The target is a protein from Alphaproteobacteria annotated as a predicted transcriptional regulator, or possibly one domain of it.

Target sequence: MTTTHTASANTLQDQAGNAAALLKIMANHRRLVVLSELACFGERSVSELEAISGLSQSALSQHLAKMRQHGIVATCRSAQTIYYSLASHEARILLDVLCRLYEQRAETVVASEAGSALAG

Starting minibinder sequence: GDEEEEEEESYLLLMFADYFYERGLLDDDDGSDEENERRFERLIENMSEEEFEEAYEYFESLI

Here is the predicted structure of the unmutated complex.
Amino acid sequence: MTTTHTASANTLQDQAGNAAALLKIMANHRRLVVLSELACFGERSVSELEAISGLSQSALSQHLAKMRQHGIVATCRSAQTIYYSLASHEARILLDVLCRLYEQRAETVVASEAGSALAG
Amino acid sequence: GDEEEEEEESYLLLMFADYFYERGLLDDDDGSDEENERRFERLIENMSEEEFEEAYEYFESLI
Repeated sequence: MTTTHTASANTLQDQAGNAAALLKIMANHRRLVVLSELACFGERSVSELEAISGLSQSALSQHLAKMRQHGIVATCRSAQTIYYSLASHEARILLDVLCRLYEQRAETVVASEAGSALAG
Repeated sequence: GDEEEEEEESYLLLMFADYFYERGLLDDDDGSDEENERRFERLIENMSEEEFEEAYEYFESLI
């Protein structure tokens, strides 16, 4: 591992702080539900996000504001509708990894339940 | 129709939430969802006309 990231020592120091801040914001199950919807569909209105998250408009608005303030999502208007989308490359990658990991666990749980039902 | 009505109500809440976070008046570590919603409502009720105008201009610059 010779020269790979000489600049990485400085970048890692700066990125480690940013990475920790990102993870701290994302470590909220309600936010992960919203973020996974955005990762899957790209762009969503607040009413669509409310429907899938089950949050009140007030609670959803607060989560969206927090994530926008931290650059995780972006907002834009189209006509009368406000839309949200993922704005963080790092968040997108993390969400992709999380989705893959938990898809595998869901498959394992389903197989285990089927085996259990047969045994019982 | 229904999308327009829902988005109109959503606009104000988004605007207020973004403004309060920008001002450091909201914090995700502060307690239950219920307590956070009551705090949010109280902040809205206490907004001055000047603060409302500031929130509007700020949010419009984002979208």

All structures and binding effects here are computed rather than measured, and could be mistaken.

## Candidate 1

I'd welcome your opinion: does Ala17 to Met, in the binder's first helix, push predicted affinity up or down? Down, sharply. Alanine rests against the target's Ser61 and Gln62, whereas the methionine version has no reliable bound arrangement. There is probably too little room for a long side chain. The starting design remains the current lead.

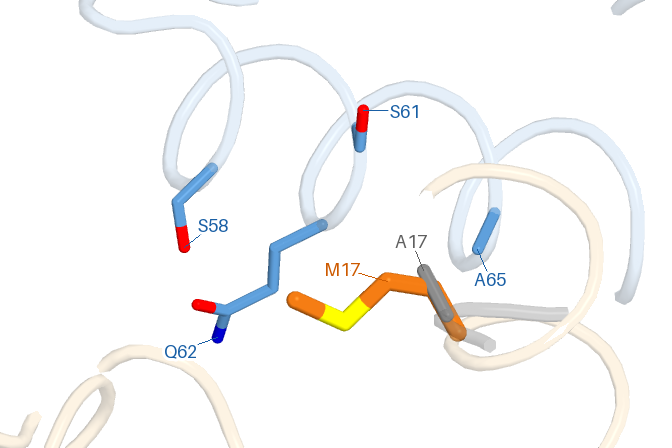
Ala17 to Met near target Ser61 and Gln62, with the old side chain gray, the new one orange and target residues blue. The close-ups each come from a single predicted structure, whose polar contacts are dashed; a bond that most other predictions lack is treated as absent in the text.

## Candidate 2

Do Tyr21 to Lys, Phe40 to Tyr and Ile63 to Met do anything to predicted binding? Yes, they weaken it greatly. Tyr21 lies against the target's Gln62, Ala65 and Lys66, Phe40 against its Ser58 and Gln62, and the terminal Ile63 against its strands. The altered binder cannot be placed with confidence. Lysine beside the target's Lys66 might be repelled, but no substitution is tested alone.

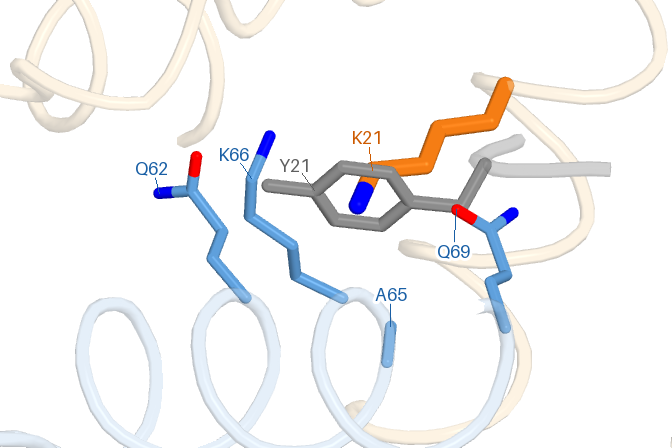
Tyr21 to Lys, with target Gln62, Ala65, Lys66 and Gln69.

## Candidate 3

Would I regret ordering Asp18 to Glu, Glu37 to Arg and Leu62 to Asn? Not really; predicted binding is about unchanged. Glu18 keeps the salt bridge to the target's Arg68 and adds a hydrogen bond to its Gln69. Arg37, in the second helix, gives up hydrogen bonds to target Ser56 and Ala59, while Asn62, in the third, only grazes Arg68. Gains and losses may cancel, and none of the three is kept.

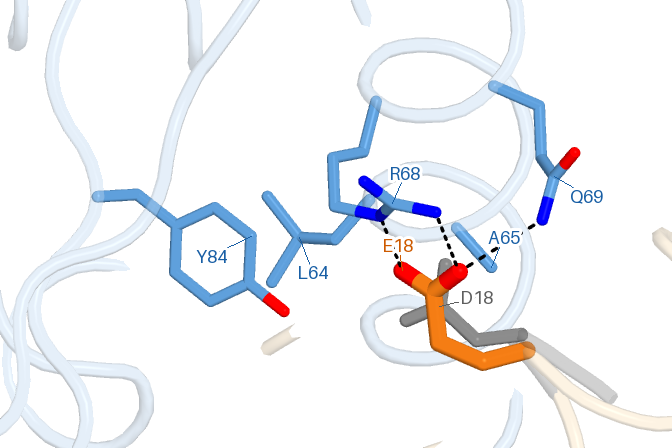
Asp18 to Glu, with target Ala65, Arg68 and Gln69.

## Candidate 4

Which way would you expect Glu8 to His to move affinity? Neither direction, it seems. Neither side chain makes lasting contact with the target from this spot early in the first helix, which probably explains the indifference. Glu8 stays.

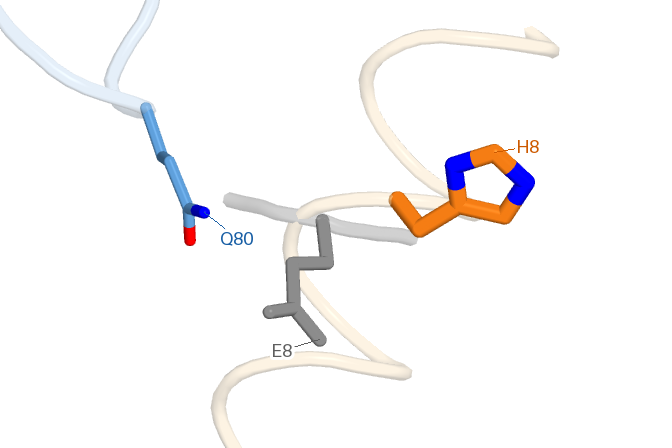
Glu8 to His, with target Gln80.

## Candidate 5

Does Leu14 to Phe affect modelled binding at all? Yes, it weakens it severely. From the first helix, leucine nestles among the target's Val46, Ser61, Ile82 and Tyr84. Phenylalanine reaches target Leu60 and Leu64 but loses Tyr84. This largely hydrophobic pocket seems to care about shape, accommodating a branched side chain better than a broad, rigid ring.

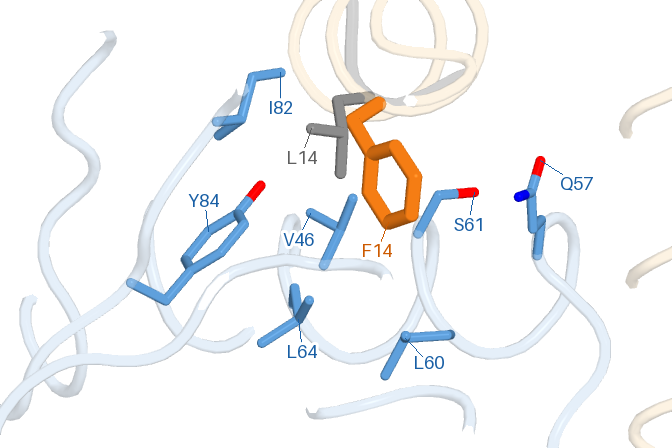
Leu14 to Phe, with target Val46, Leu60, Ser61, Leu64, Ile82 and Tyr84.

## Candidate 6

Is the combination of Asp18 to Tyr, Tyr21 to Leu and Ile63 to Gln an order I'd regret? Probably; predicted binding gets worse. Tyr18 trades the salt bridge with target Arg68 for a hydrogen bond to target Tyr84. Leu21 loses touch with the target's Gln62, and Gln63 replaces packing along the target's strands with a hydrogen bond to Thr75. The binder's Asp28 also loses its salt bridges, so the cause is hard to single out.

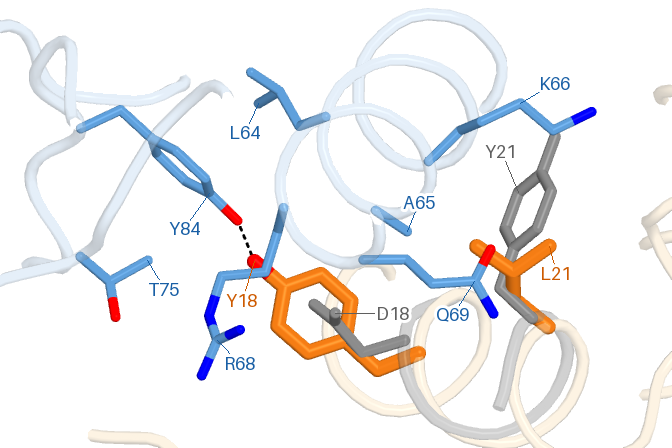
Asp18 to Tyr and Tyr21 to Leu, with target Ala65, Lys66, Arg68, Gln69 and Tyr84.

## Candidate 7

What is your guess for Glu22 to Gln, higher or lower predicted affinity? Apparently neither. Both side chains merely brush the target's Gln69 from the first helix, so the charge seems to matter little in this design. Glu22 is retained.

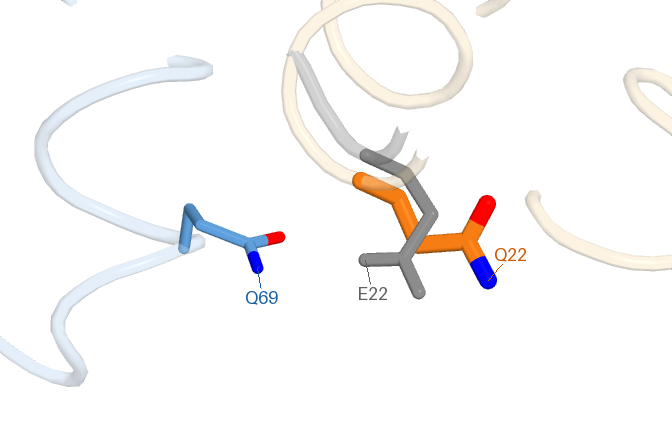
Glu22 to Gln, with target Gln69.

## Candidate 8

Does Asp29 to Glu make any difference to computed binding? Not really, it's neutral. This loop residue goes from skimming the target's Lys24 to skimming its Lys66, remaining an acid loosely placed near positive charge. The starting design is still the current lead.

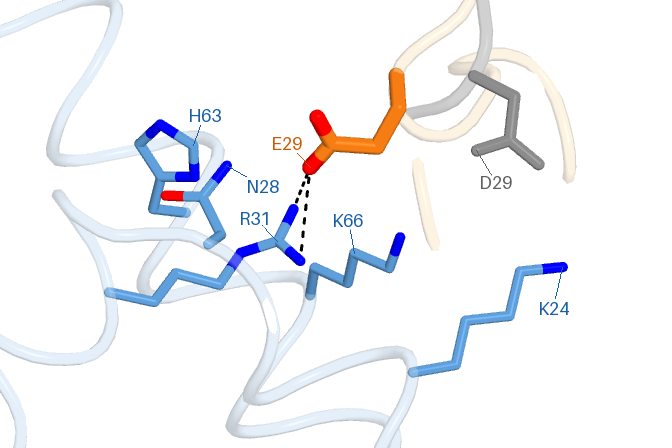
Asp29 to Glu, with target Lys24, Arg31 and Lys66.

## Candidate 9

Would I be sorry to have ordered Leu13 to Lys, Glu37 to Leu and Glu60 to Thr? Probably; predicted binding gets much worse. Lys13 shifts from the target's Gln57 to its Ser58. Leu37 touches target Ser58 and Ala59 but has no side-chain group for hydrogen bonding, and Thr60, in the third helix, loses the salt bridge to target Arg77. Candidate 3 tolerates losing Glu37's hydrogen bonds, so that loss alone is an unlikely explanation.

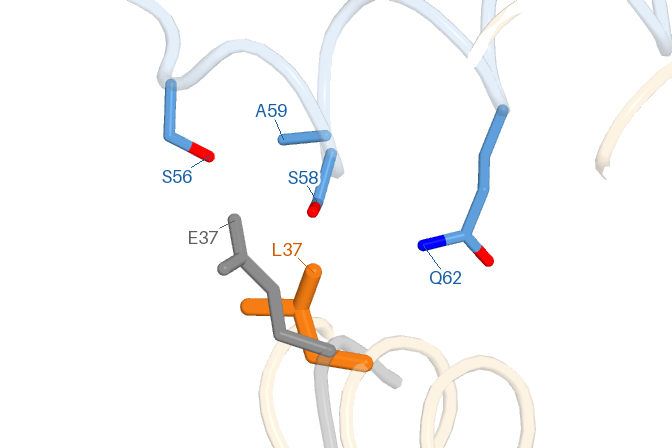
Glu37 to Leu, with target Ser56, Ser58 and Ala59.

## Candidate 10

In your view, does Asp18 to Asn raise or lower predicted affinity? It raises it. Asparagine still sits against the target's Ala65 and Arg68, with a hydrogen bond to Arg68 replacing the salt bridge. A neutral amide may be cheaper to shield from water than an acid, though the contacts alone don't account for the gain. This becomes the current lead.

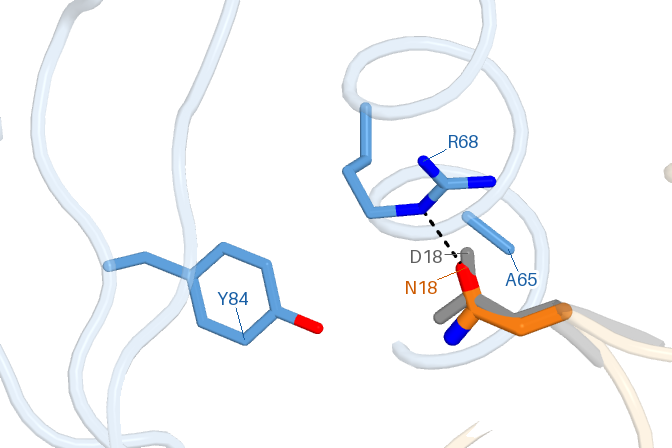
Asp18 to Asn, with target Ala65, Arg68 and Tyr84.

## Candidate 11

With Asn18 in place, does Leu14 to Phe do anything to predicted binding? Yes, it weakens it greatly. The ring holds on to target Leu64 and Tyr84 but loses Val46, Ser61 and Ile82. The binder's Tyr58 also loses its hydrogen bond to target Arg68, suggesting that a poor fit in the pocket disturbs the third helix too. Leu14 stays.

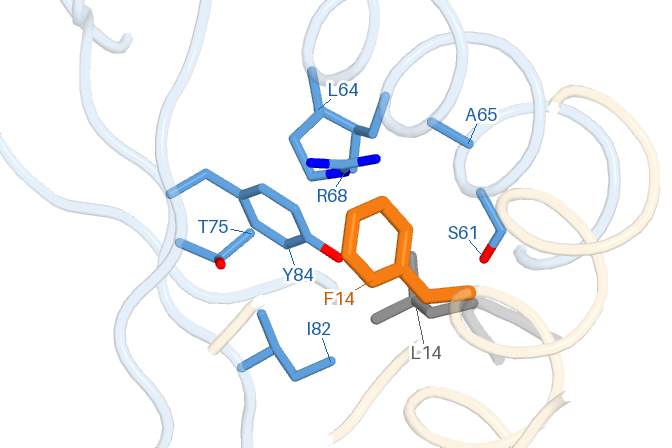
Leu14 to Phe, with target Ser61, Leu64, Ile82 and Tyr84.

## Candidate 12

Is Glu6 to Gln something I'd regret ordering? Not really; modelled binding holds about steady. Near the start of the first helix, acid and amide alike make only glancing contact with the target's Gln57, so little seems at stake. The current lead keeps Glu6.

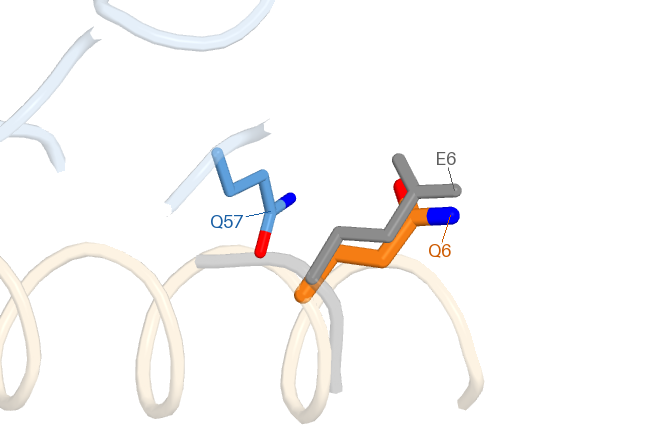
Glu6 to Gln, with target Gln57.

## Candidate 13

Where do you think Ser10 to Ile sends predicted affinity, up or down? Up. Serine hardly reaches the target from the first helix, while isoleucine settles against its Val46 and Gln57. The larger side chain probably fills spare room beside the pocket holding the binder's Leu14. Ile10 joins Asn18 in the current lead.

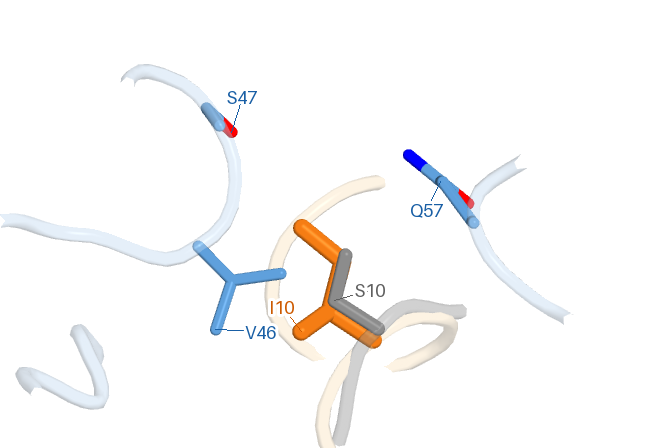
Ser10 to Ile, with target Val46, Ser47 and Gln57.

## Candidate 14

Do Leu13 to Asn, Tyr21 to Ile and Phe40 to Met change predicted binding at all? Yes, they strengthen it. Asn13 stays against target Gln57 but leaves Ser58. Ile21 preserves tyrosine's contacts and adds packing on target Gln69, while Met40 takes over phenylalanine's place against target Ser58 and Gln62.

Elsewhere, the binder's Glu22 gains a salt bridge to target Arg68, its Leu26 meets Gln62, and its Asp33 meets Ala59. Replacing the rings may let the binder settle more snugly, but the credit belongs to the group. All three enter the current lead.

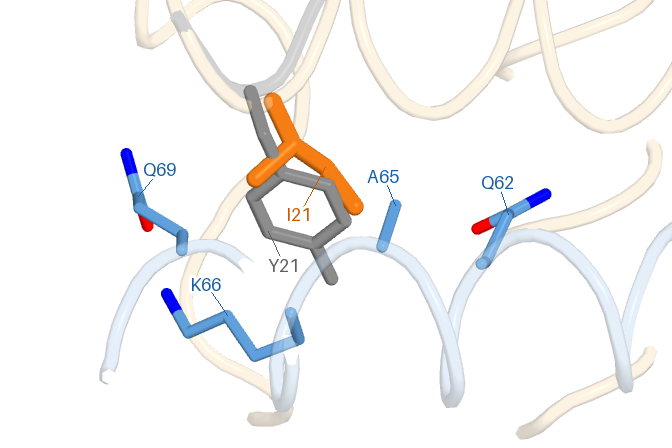
Tyr21 to Ile, with target Gln62, Ala65, Lys66 and Gln69.

## Candidate 15

Would ordering Glu6 to Lys, Ile10 to Glu and Leu62 to Ile be cause for regret? Not really; predicted binding is much the same. Lys6 remains peripheral, and Ile62 adds a backbone hydrogen bond to target Thr75. Glu10 keeps the packing on target Val46 and Gln57 and hydrogen-bonds to Ser47, but approaches the like charge of target Glu50. Reach may therefore matter more than hydrophobicity at binder position 10. The current lead stands.

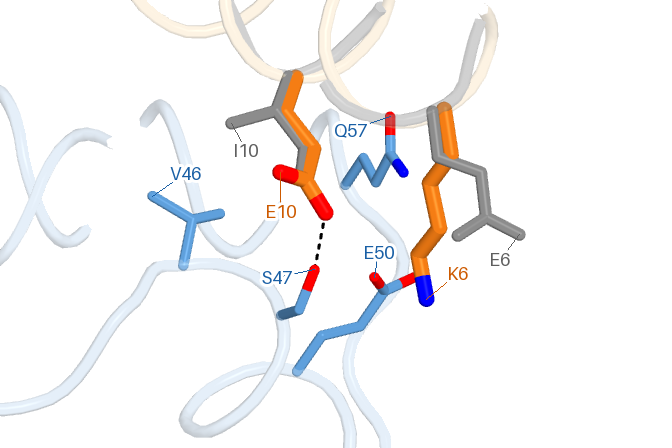
Ile10 to Glu and Glu6 to Lys, with target Val46, Ser47, Glu50 and Gln57.

## Candidate 16

Would you say Leu62 to Ile, on its own, pushes predicted affinity up or down? Neither way, it appears. Both isomers lean on the target's Arg68. The added backbone hydrogen bond to target Thr75 brings no clear benefit, perhaps because the binder's Leu14 slips away from target Leu64. Leu62 stays.

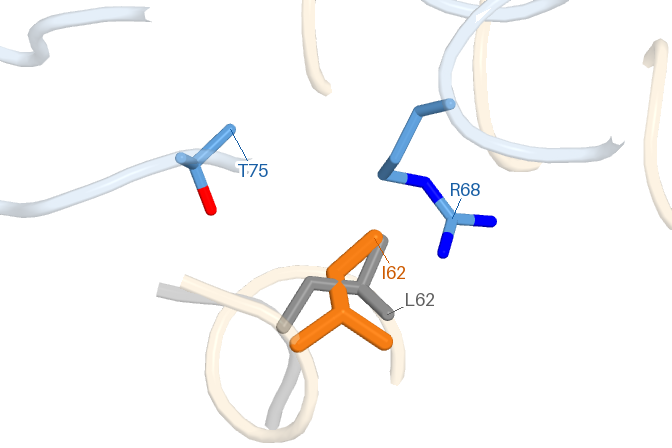
Leu62 to Ile, with target Arg68 and Thr75.

## What this target wants

The best design is candidate 14, carrying Ile10, Asn13, Asn18, Ile21 and Met40. It is predicted to bind far better than the starting design, with a confidently modelled interface.

Final sequence: GDEEEEEEEIYLNLMFANYFIERGLLDDDDGSDEENERRMERLIENMSEEEFEEAYEYFESLI

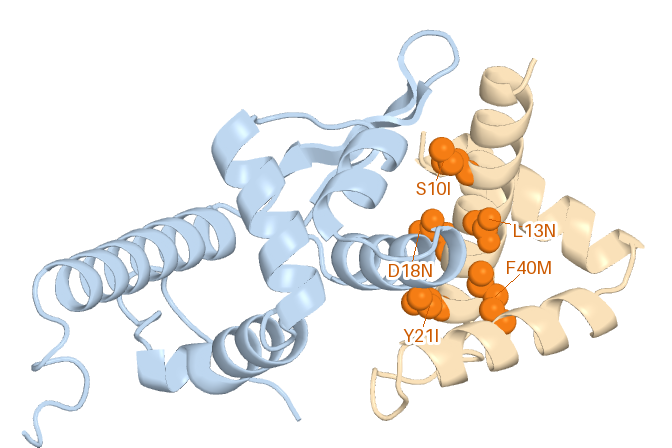
The final complex, with the target pale blue, the binder pale orange and side chains that differ from the start as orange spheres.

The predictions favor a first helix closely fitted to the target's helix running from Gln57 to Gln69. They prefer a side chain at binder position 10 that reaches target Val46 and Gln57, leucine at 14 against target Leu64, Ile82 and Tyr84, small alanine at 17, and a neutral amide at 18 to hydrogen-bond with target Arg68. Asn13, Ile21 and Met40 are favored as a set.

Around this core, the binder's Glu22, Asp28, Asp29, Asp33 and Glu60 pair with the target's Arg68, Lys66, Arg31, Arg30 and Arg77, respectively, and its Ile63 covers the strand from Thr75 to Arg77. The individual worth of these contacts is not established.

The clearest things to avoid, by these predictions, are an aromatic ring like phenylalanine at binder position 14 and a long side chain like methionine at 17. The substitutions tried at peripheral positions 6, 8 and 29 make little difference.